Designing an antibody against a gammaproteobacterial peptidase domain

The target is a Peptidase S24/S26A/S26B/S26C domain-containing protein from Gammaproteobacteria. Its site spans several strands and loops, mixing charged side chains with hydrophobic patches. The binder is an antibody Fv, numbered sequentially along each chain. All structures and binding effects here are model predictions, not experimental findings.

Target sequence: MSPISLQVLGDSMAPEFPDGCVVVSEPAGAVHDGCYVIADYKGETILRQLRLTAGEWYLEPLNSKYPHLKIDGPENIRGIVIQRAGRRRADRRSYL

Starting antibody: VH: EVQLVESGGGLVQPKGSLKLSCATSGFTFSDFSMHWVRQAPGKDLEWVARIRSKDLDYATYYAASVKDRITISRDDSQSMLYLEMNSLRSEDTAMYYCVRNDPNSKFSSMGFWGQGTTLTVSS VL: EIQMTQTTSSLSASLGDRVTISCRASQDIYNILNWYQQQPDGAVKLLIYYSDNLQSGVPSRFSGSGSGTDYSLTITNLEQEDIATYFCQQSNFRYITFGGGTKLEIK

Computed backbone of the complex, before any changes:
């Protein structure tokens, strides 16, 4: 399975993932609470932080201006973010 | 049945303004991202603008060719999509399609298209 | 923005033929590539999403393939209803872009 990259649109994941940055993900496998995911939501593919609480699945923004989005489960998750890409080396990050 | 019906096209003079409408039915409009896509006579499809659903903060995105002259908007209470166009040019002459994202296809694919409305800009 | 190129602008084939329509992106689009059919009357429908997934209700004689910058739409057992123009489209980046289209005619 090939990695999935996505350009982040908007500021919902600022400041960690600013508008226009590109994230790299591996295909979703075992996810965990707090990981960053590329997910499908209402026909859009978006970047969010996954929250798993008492069997409930949420896509959470890092920017508090935006709502938490409830999802039905793992079928919405397309990938787990492993890297934030950047033109400068200082702008690149890896995630576990 | 999903229906997307465009209206408001017509003949306008250069530098004029026009507002296109798309009346929608058969789905929960507030749940979907919407687009306008245009096609000049005998030419390619060109994406014009996107407005995301309420849950995605109604975020708007525009093609570079139309930025600052065109505004996409929506009225979820009336299930209407709009495209307001100012400073019209001859290259804006096209068929304009109202388009909804497909809920089951991933990656912002455009699953449902209206029949279009024609805008003609002439001197 | 990403340029999408369909070098073949028109293509003629016979009923029952297999045809392949090519699409090239100016950079890697990570398989986020869709195919659309536009009928002669202007009606447009989605055929393929994410490079190779068949949209519900589309005949199985349509298929997609490719990765990176190079993608293809294949139609087998051509039928009269397949007379149309075919567009590729990427949606991975801020600016959504379409290819120039390939018009398919039946001899």
């Amino acid at each position: 399975m090939s990695p999935i990259s996505l350009q982040v649109l908007g500021d919902s994941m600022a400041p960690e993932f600013p508008d226009g940055c590109v994230v790299v993900s591996e295909p979703a496998g075992a996810v965990h609470d707090g990981c960053y995911v590329i997910a499908d939501y209402k026909g859009e593919t978006i970047l969010r932080q996954l929250r798993l609480t008492a069997g409930e699945w949420y896509l959470e923004p890092l920017n508090s201006k935006y709502p938490h989005l409830k999802i039905d489960g793992p079928e919405n998750i397309r990938g787990i973010v492993i890297q934030r890409a950047g033109r400068r080396r200082a702008d690149r990050r890896s995630y576990l | 049945e999903v229906q997307l019906v465009e209206s408001g096209g017509g003949l306008v003079q250069p530098k004029g303004s026009l507002k296109l409408s798309c009346a929608t039915s058969g789905f929960t409009f507030s749940d979907f991202s919407m687009h306008w896509v245009r096609q000049a006579p005998g030419k390619d499809l060109e994406w014009v603008a996107r407005i995301r659903s309420k849950d995605l903060d109604y975020a708007t995105y525009y093609a570079a060719s139309v930025k600052d002259r065109i505004t996409i908007s929506r009225d979820d209470s009336q299930s209407m999509l709009y495209l307001e166009m100012n400073s019209l040019r001859s290259e804006d002459t096209a068929m304009y399609y109202c388009v909804r994202n497909d809920p089951n296809s991933k990656f912002s694919s455009m699953g449902f298209w209206g029949q279009g409305t024609t805008l003609t800009v002439s001197s | 923005e990403i340029q999408m190129t369909q070098t073949t602008s028109s293509l003629s084939a016979s009923l029952g033929d297999r045809v392949t329509i090519s699409c090239r992106a100016s950079q890697d689009i990570y398989n986020i590539l869709n195919w659309y059919q536009q009928q002669p009357d202007g009606a447009v429908k989605l055929l393929i999403y994410y490079s190779d997934n068949l949209q519900s209700g589309v005949p199985s004689r349509f298929s997609g393939s490719g990765s990176g910058t190079d993608y293809s739409l294949t139609i087998t057992n051509l039928e009269q209803e397949d007379i149309a123009t075919y567009f590729c489209q990427q949606s991975n980046f801020r600016y959504i872009t379409f290819g120039g289209g390939t018009k398919l005619e039946i001899k």

Each mutant carries one replacement and is compared with the baseline, the best design up to that point.

What does heavy-chain S108T do in CDR-H3? Computed binding is about unchanged. Serine hydrogen-bonds to target E44, whereas threonine only grazes target G43 and E44. That bond appears dispensable, and the baseline keeps serine.

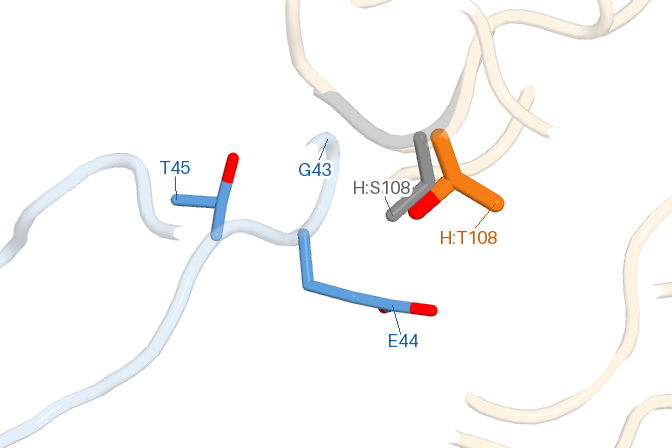
Heavy-chain S108T beside target G43, E44 and T45, with the old side chain gray, the new one orange and target residues blue. Here and below, any dashes link polar atoms that lie close in one sampled model; only those that persist from model to model count as bonds in the text.

How does heavy-chain F32Y fare in CDR-H1? The calculation is indifferent, so phenylalanine stays. It has no lasting contact with the target, and tyrosine, despite its added hydroxyl, merely brushes target K42.

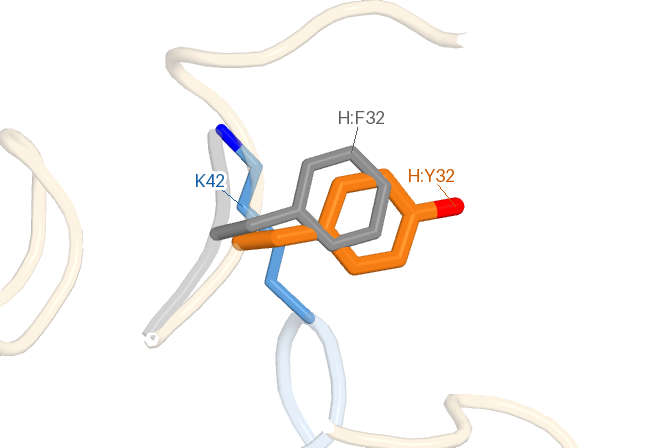
Heavy-chain F32Y with target K42.

What happens with heavy-chain R52N in CDR-H2? It is strongly disfavored by the calculation and is dropped. Arginine lies against target E44 and forms a salt bridge with it. The mutant yields no reliable binding pose, so its contacts are unknown, but short, neutral asparagine probably lacks the reach and charge this glutamate needs.

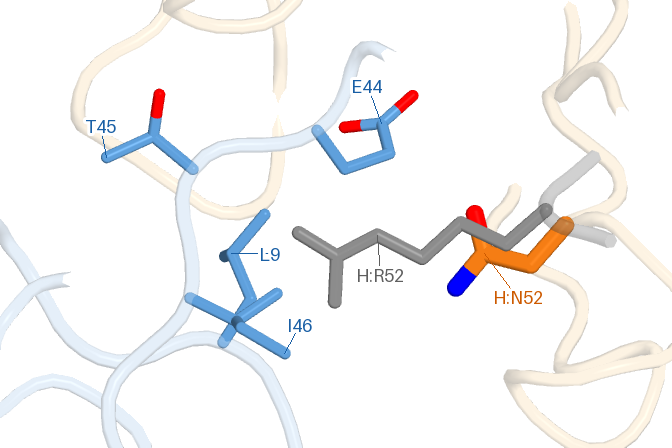
Heavy-chain R52N with target L9, E44, T45 and I46.

And light-chain Y30L, in CDR-L1? Computed binding holds level. Tyrosine rests on target S5, while leucine rests on both S5 and V22. Either side chain seems able to cover this strand surface, and the baseline retains tyrosine.

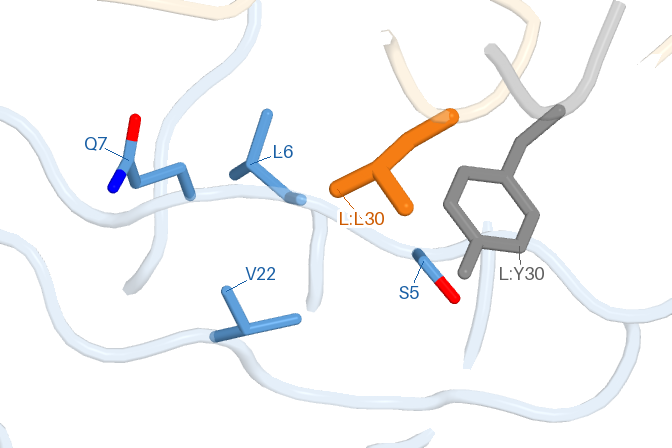
Light-chain Y30L with target S5, L6, Q7 and V22.

What is the effect of heavy-chain L56D in CDR-H2? Computed binding goes down sharply, and leucine is kept. Leucine packs against target E44, whereas the mutant cannot be placed with confidence. Aspartate would remove a hydrophobic surface and bring negative charge near the glutamate, and either could account for the loss.

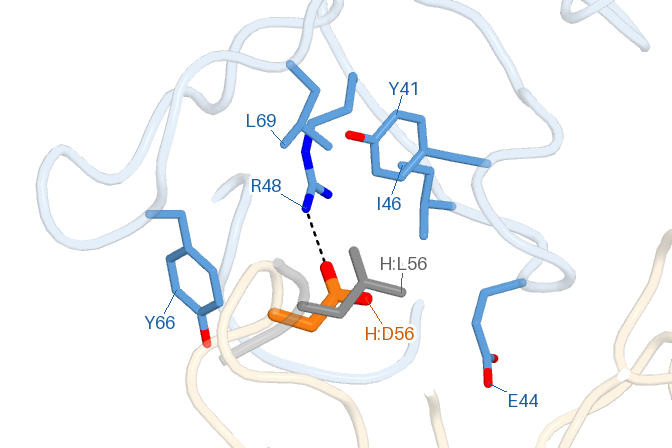
Heavy-chain L56D with target Y41, E44, I46, R48, Y66 and L69.

What about heavy-chain D55E, next door? It is computed to be highly unfavorable and is discarded. Aspartate hydrogen-bonds to target Y41, packs against Y41 and L69, and forms a salt bridge with target K42. With glutamate, no dependable pose emerges. Since the charge is the same, the extra methylene probably upsets a close geometric fit.

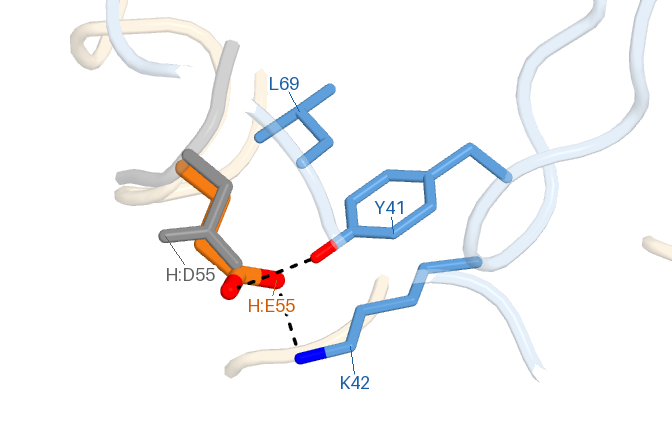
Heavy-chain D55E with target Y41, K42 and L69.

How does the calculation treat heavy-chain S33D in CDR-H1? The replacement is heavily disfavored, so serine remains. Serine sits against target E44 and hydrogen-bonds to it. The mutant's pose is uncertain, but aspartate would presumably trade a hydrogen-bond donor for a carboxylate that repels the glutamate.

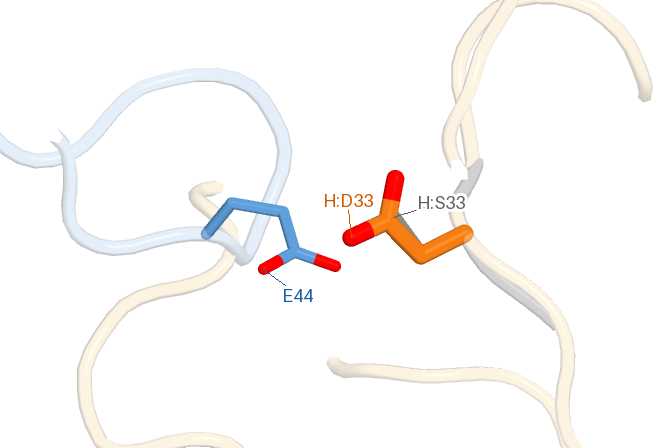
Heavy-chain S33D, laid onto the earlier design's pose, with target E44.

What comes of heavy-chain S53N in CDR-H2? It is computed to be roughly neutral and is not adopted. Serine and asparagine both just skim target K42, so neither appears to contribute much.

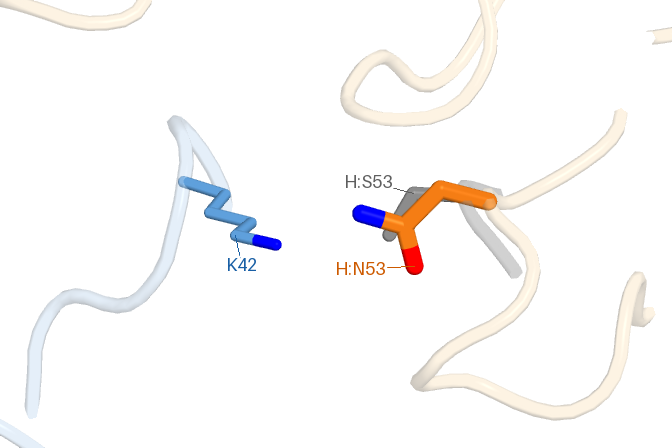
Heavy-chain S53N with target K42.

Where does heavy-chain D57L, in the same loop, lead? Computed binding goes up, and this mutant becomes the baseline. Aspartate hardly reaches target Y66, but leucine settles against target K65, Y66 and P67. The two rings and the lysine's hydrocarbon stem offer a nonpolar surface that likely suits leucine better than a carboxylate. The gain comes even though heavy-chain S108 loses its hydrogen bond to target E44.

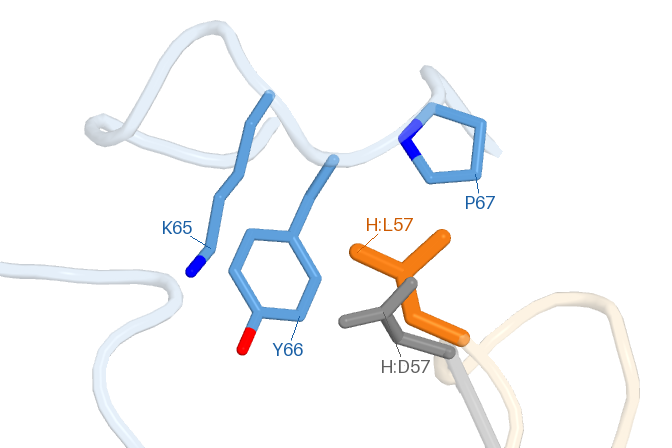
Heavy-chain D57L with target K65, Y66 and P67.

What does heavy-chain K106P do in CDR-H3? It is favored by the calculation and joins D57L in the baseline. Lysine packs against target D40 and R78, which puts its positive charge near the arginine's. Proline keeps the R78 contact without the charge, and a backbone hydrogen bond appears between heavy-chain S108 and target G43. Relief of repulsion is a plausible explanation, though proline may also steady the loop.

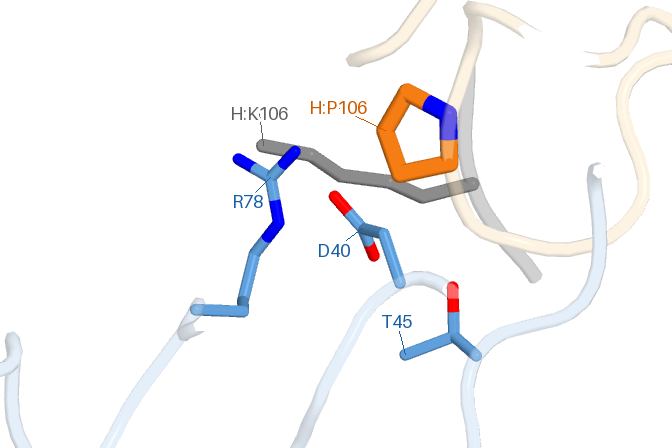
Heavy-chain K106P with target D40, T45 and R78.

How does light-chain N92T compare in CDR-L3? Computed binding barely moves, and asparagine stays. Asparagine makes only glancing contact with target S5, L6 and Q7, while the threonine mutant forms a backbone-to-backbone hydrogen bond with Q7. The contacts do not explain why that bond brings no clear benefit.

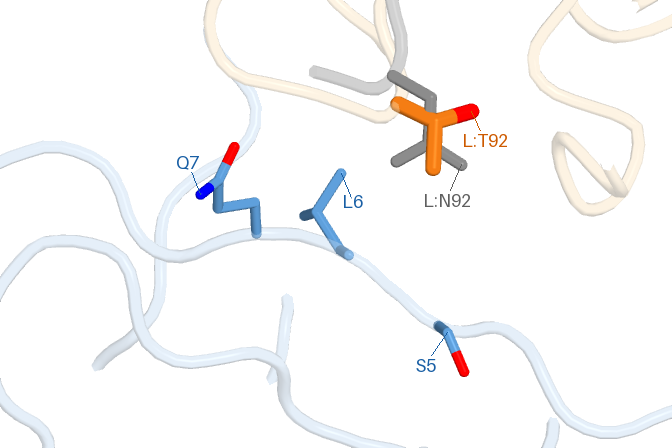
Light-chain N92T with target S5, L6 and Q7.

What follows from light-chain I32D in CDR-L1? It is computed to be unfavorable and is set aside. Isoleucine lightly touches target L6, and aspartate finds no stable partner. Elsewhere, heavy-chain F107 loses its packing against target R78, and heavy-chain S108 loses its backbone bond to target G43. The isoleucine may therefore matter indirectly, by helping to position CDR-H3.

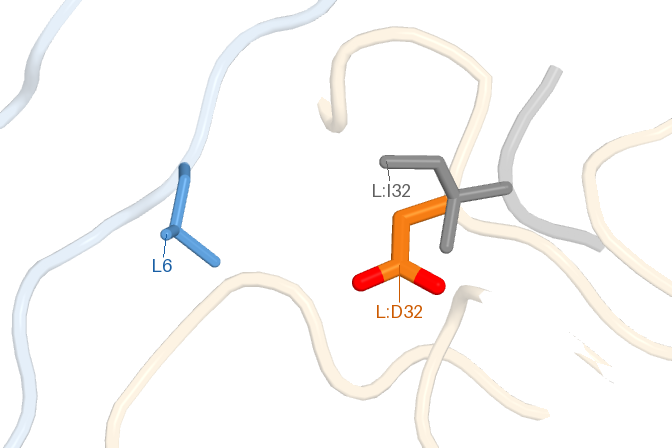
Light-chain I32D with target L6.

And heavy-chain P103Q, in CDR-H3? The calculation shows no real preference, so proline is retained. Its backbone hydrogen-bonds to that of target G43, whereas glutamine only brushes target K42 and G43. This bond, too, seems expendable.

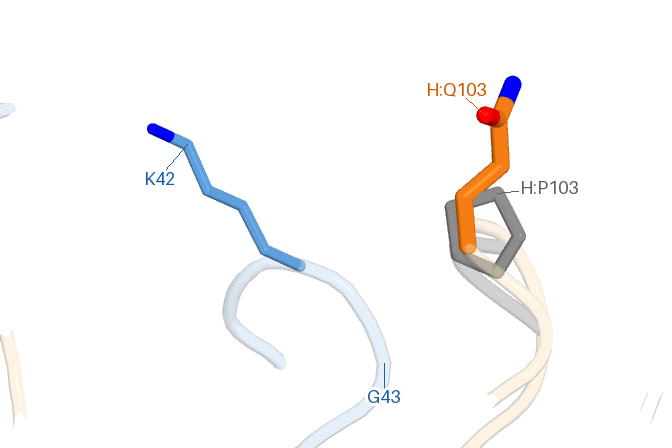
Heavy-chain P103Q with target K42 and G43.

What happens with light-chain F93Y in CDR-L3? The replacement is computed to be favorable and is carried into the baseline. Phenylalanine packs only against target Q7. Tyrosine spreads across target Q7, V8, L9, D19 and G20 and hydrogen-bonds to D19, suggesting that the added hydroxyl anchors the ring. Meanwhile, heavy-chain P106 gains contact with target D40 and light-chain N92 hydrogen-bonds to target Q7, although heavy-chain S108 gives up its backbone bond to target G43.

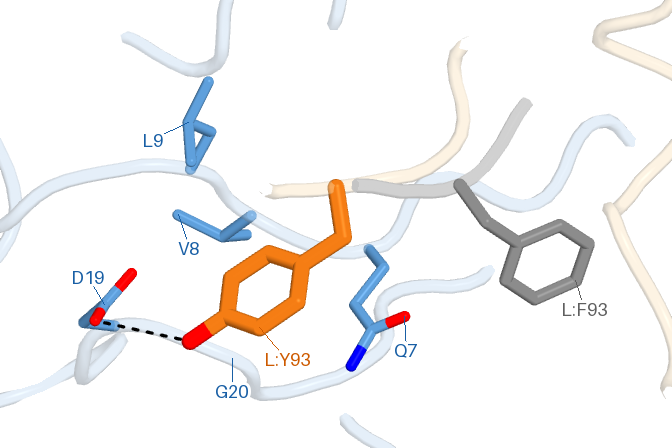
Light-chain F93Y with target Q7, V8, L9, D19 and G20.

How does the neighboring light-chain R94M fare? Computed binding goes down steeply, and arginine stays. Arginine lies on target L9 and forms a salt bridge with target D19. Methionine keeps the L9 contact and adds a backbone hydrogen bond to target Q7, but it cannot pair with the aspartate. The P106 and N92 contacts just gained disappear, as does light-chain Y93's contact with target V8. New packing elsewhere, including heavy-chain F107 against target L6, does not compensate, which points to the salt bridge as an anchor.

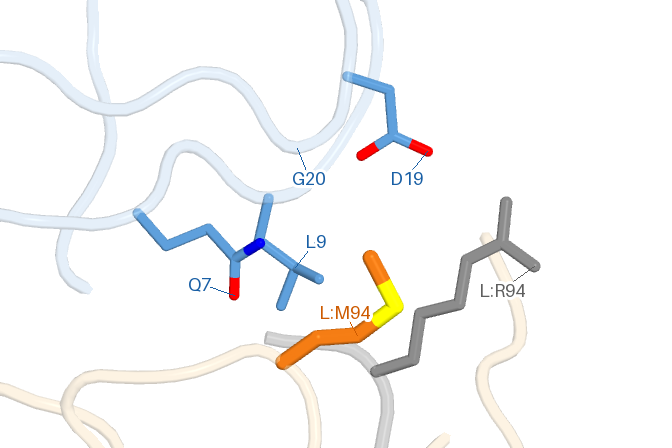
Light-chain R94M with target Q7, L9, D19 and G20.

Which design comes out best overall? It combines heavy-chain D57L+K106P with light-chain F93Y. Its computed binding is far better than the starting antibody's, and its interface is predicted with confidence.

Final antibody: VH: EVQLVESGGGLVQPKGSLKLSCATSGFTFSDFSMHWVRQAPGKDLEWVARIRSKDLLYATYYAASVKDRITISRDDSQSMLYLEMNSLRSEDTAMYYCVRNDPNSPFSSMGFWGQGTTLTVSS VL: EIQMTQTTSSLSASLGDRVTISCRASQDIYNILNWYQQQPDGAVKLLIYYSDNLQSGVPSRFSGSGSGTDYSLTITNLEQEDIATYFCQQSNYRYITFGGGTKLEIK

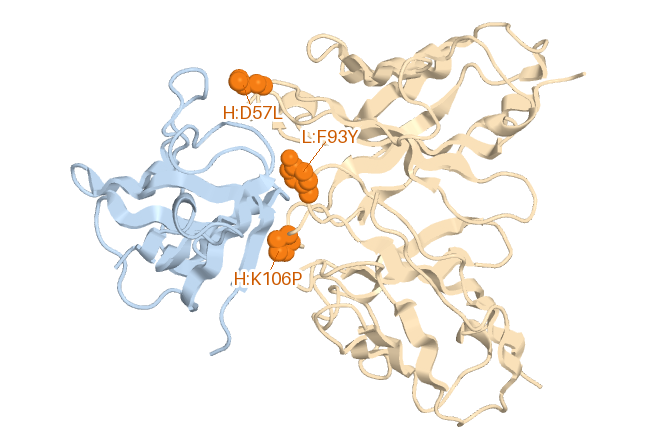
The final complex, with the target pale blue, the binder pale orange and side chains that differ from the start as orange spheres.

What, then, does this target want from a binder? The predictions favor an arginine facing each of two acidic residues: heavy-chain R52 at target E44 and light-chain R94 at target D19. Hydrogen-bond donors complete these sites, with heavy-chain S33 and N101 at E44 and light-chain Y93 at D19. Target Y41 suits the short aspartate at heavy-chain 55, while heavy-chain D31 pairs with target K42.

Around these polar anchors, the predictions favor nonpolar packing: heavy-chain L56 against target E44 and I46, heavy-chain L57 against target K65 and Y66, and uncharged heavy-chain P106 and F107 against target R78. They argue against removing either arginine, lengthening heavy-chain D55, placing lysine beside target R78, or putting aspartate at heavy-chain 33, 56 or 57 or light-chain 32. Heavy-chain 32, 53, 103 and 108 and light-chain 30 and 92 tolerate the replacements tried, with no clear computed gain.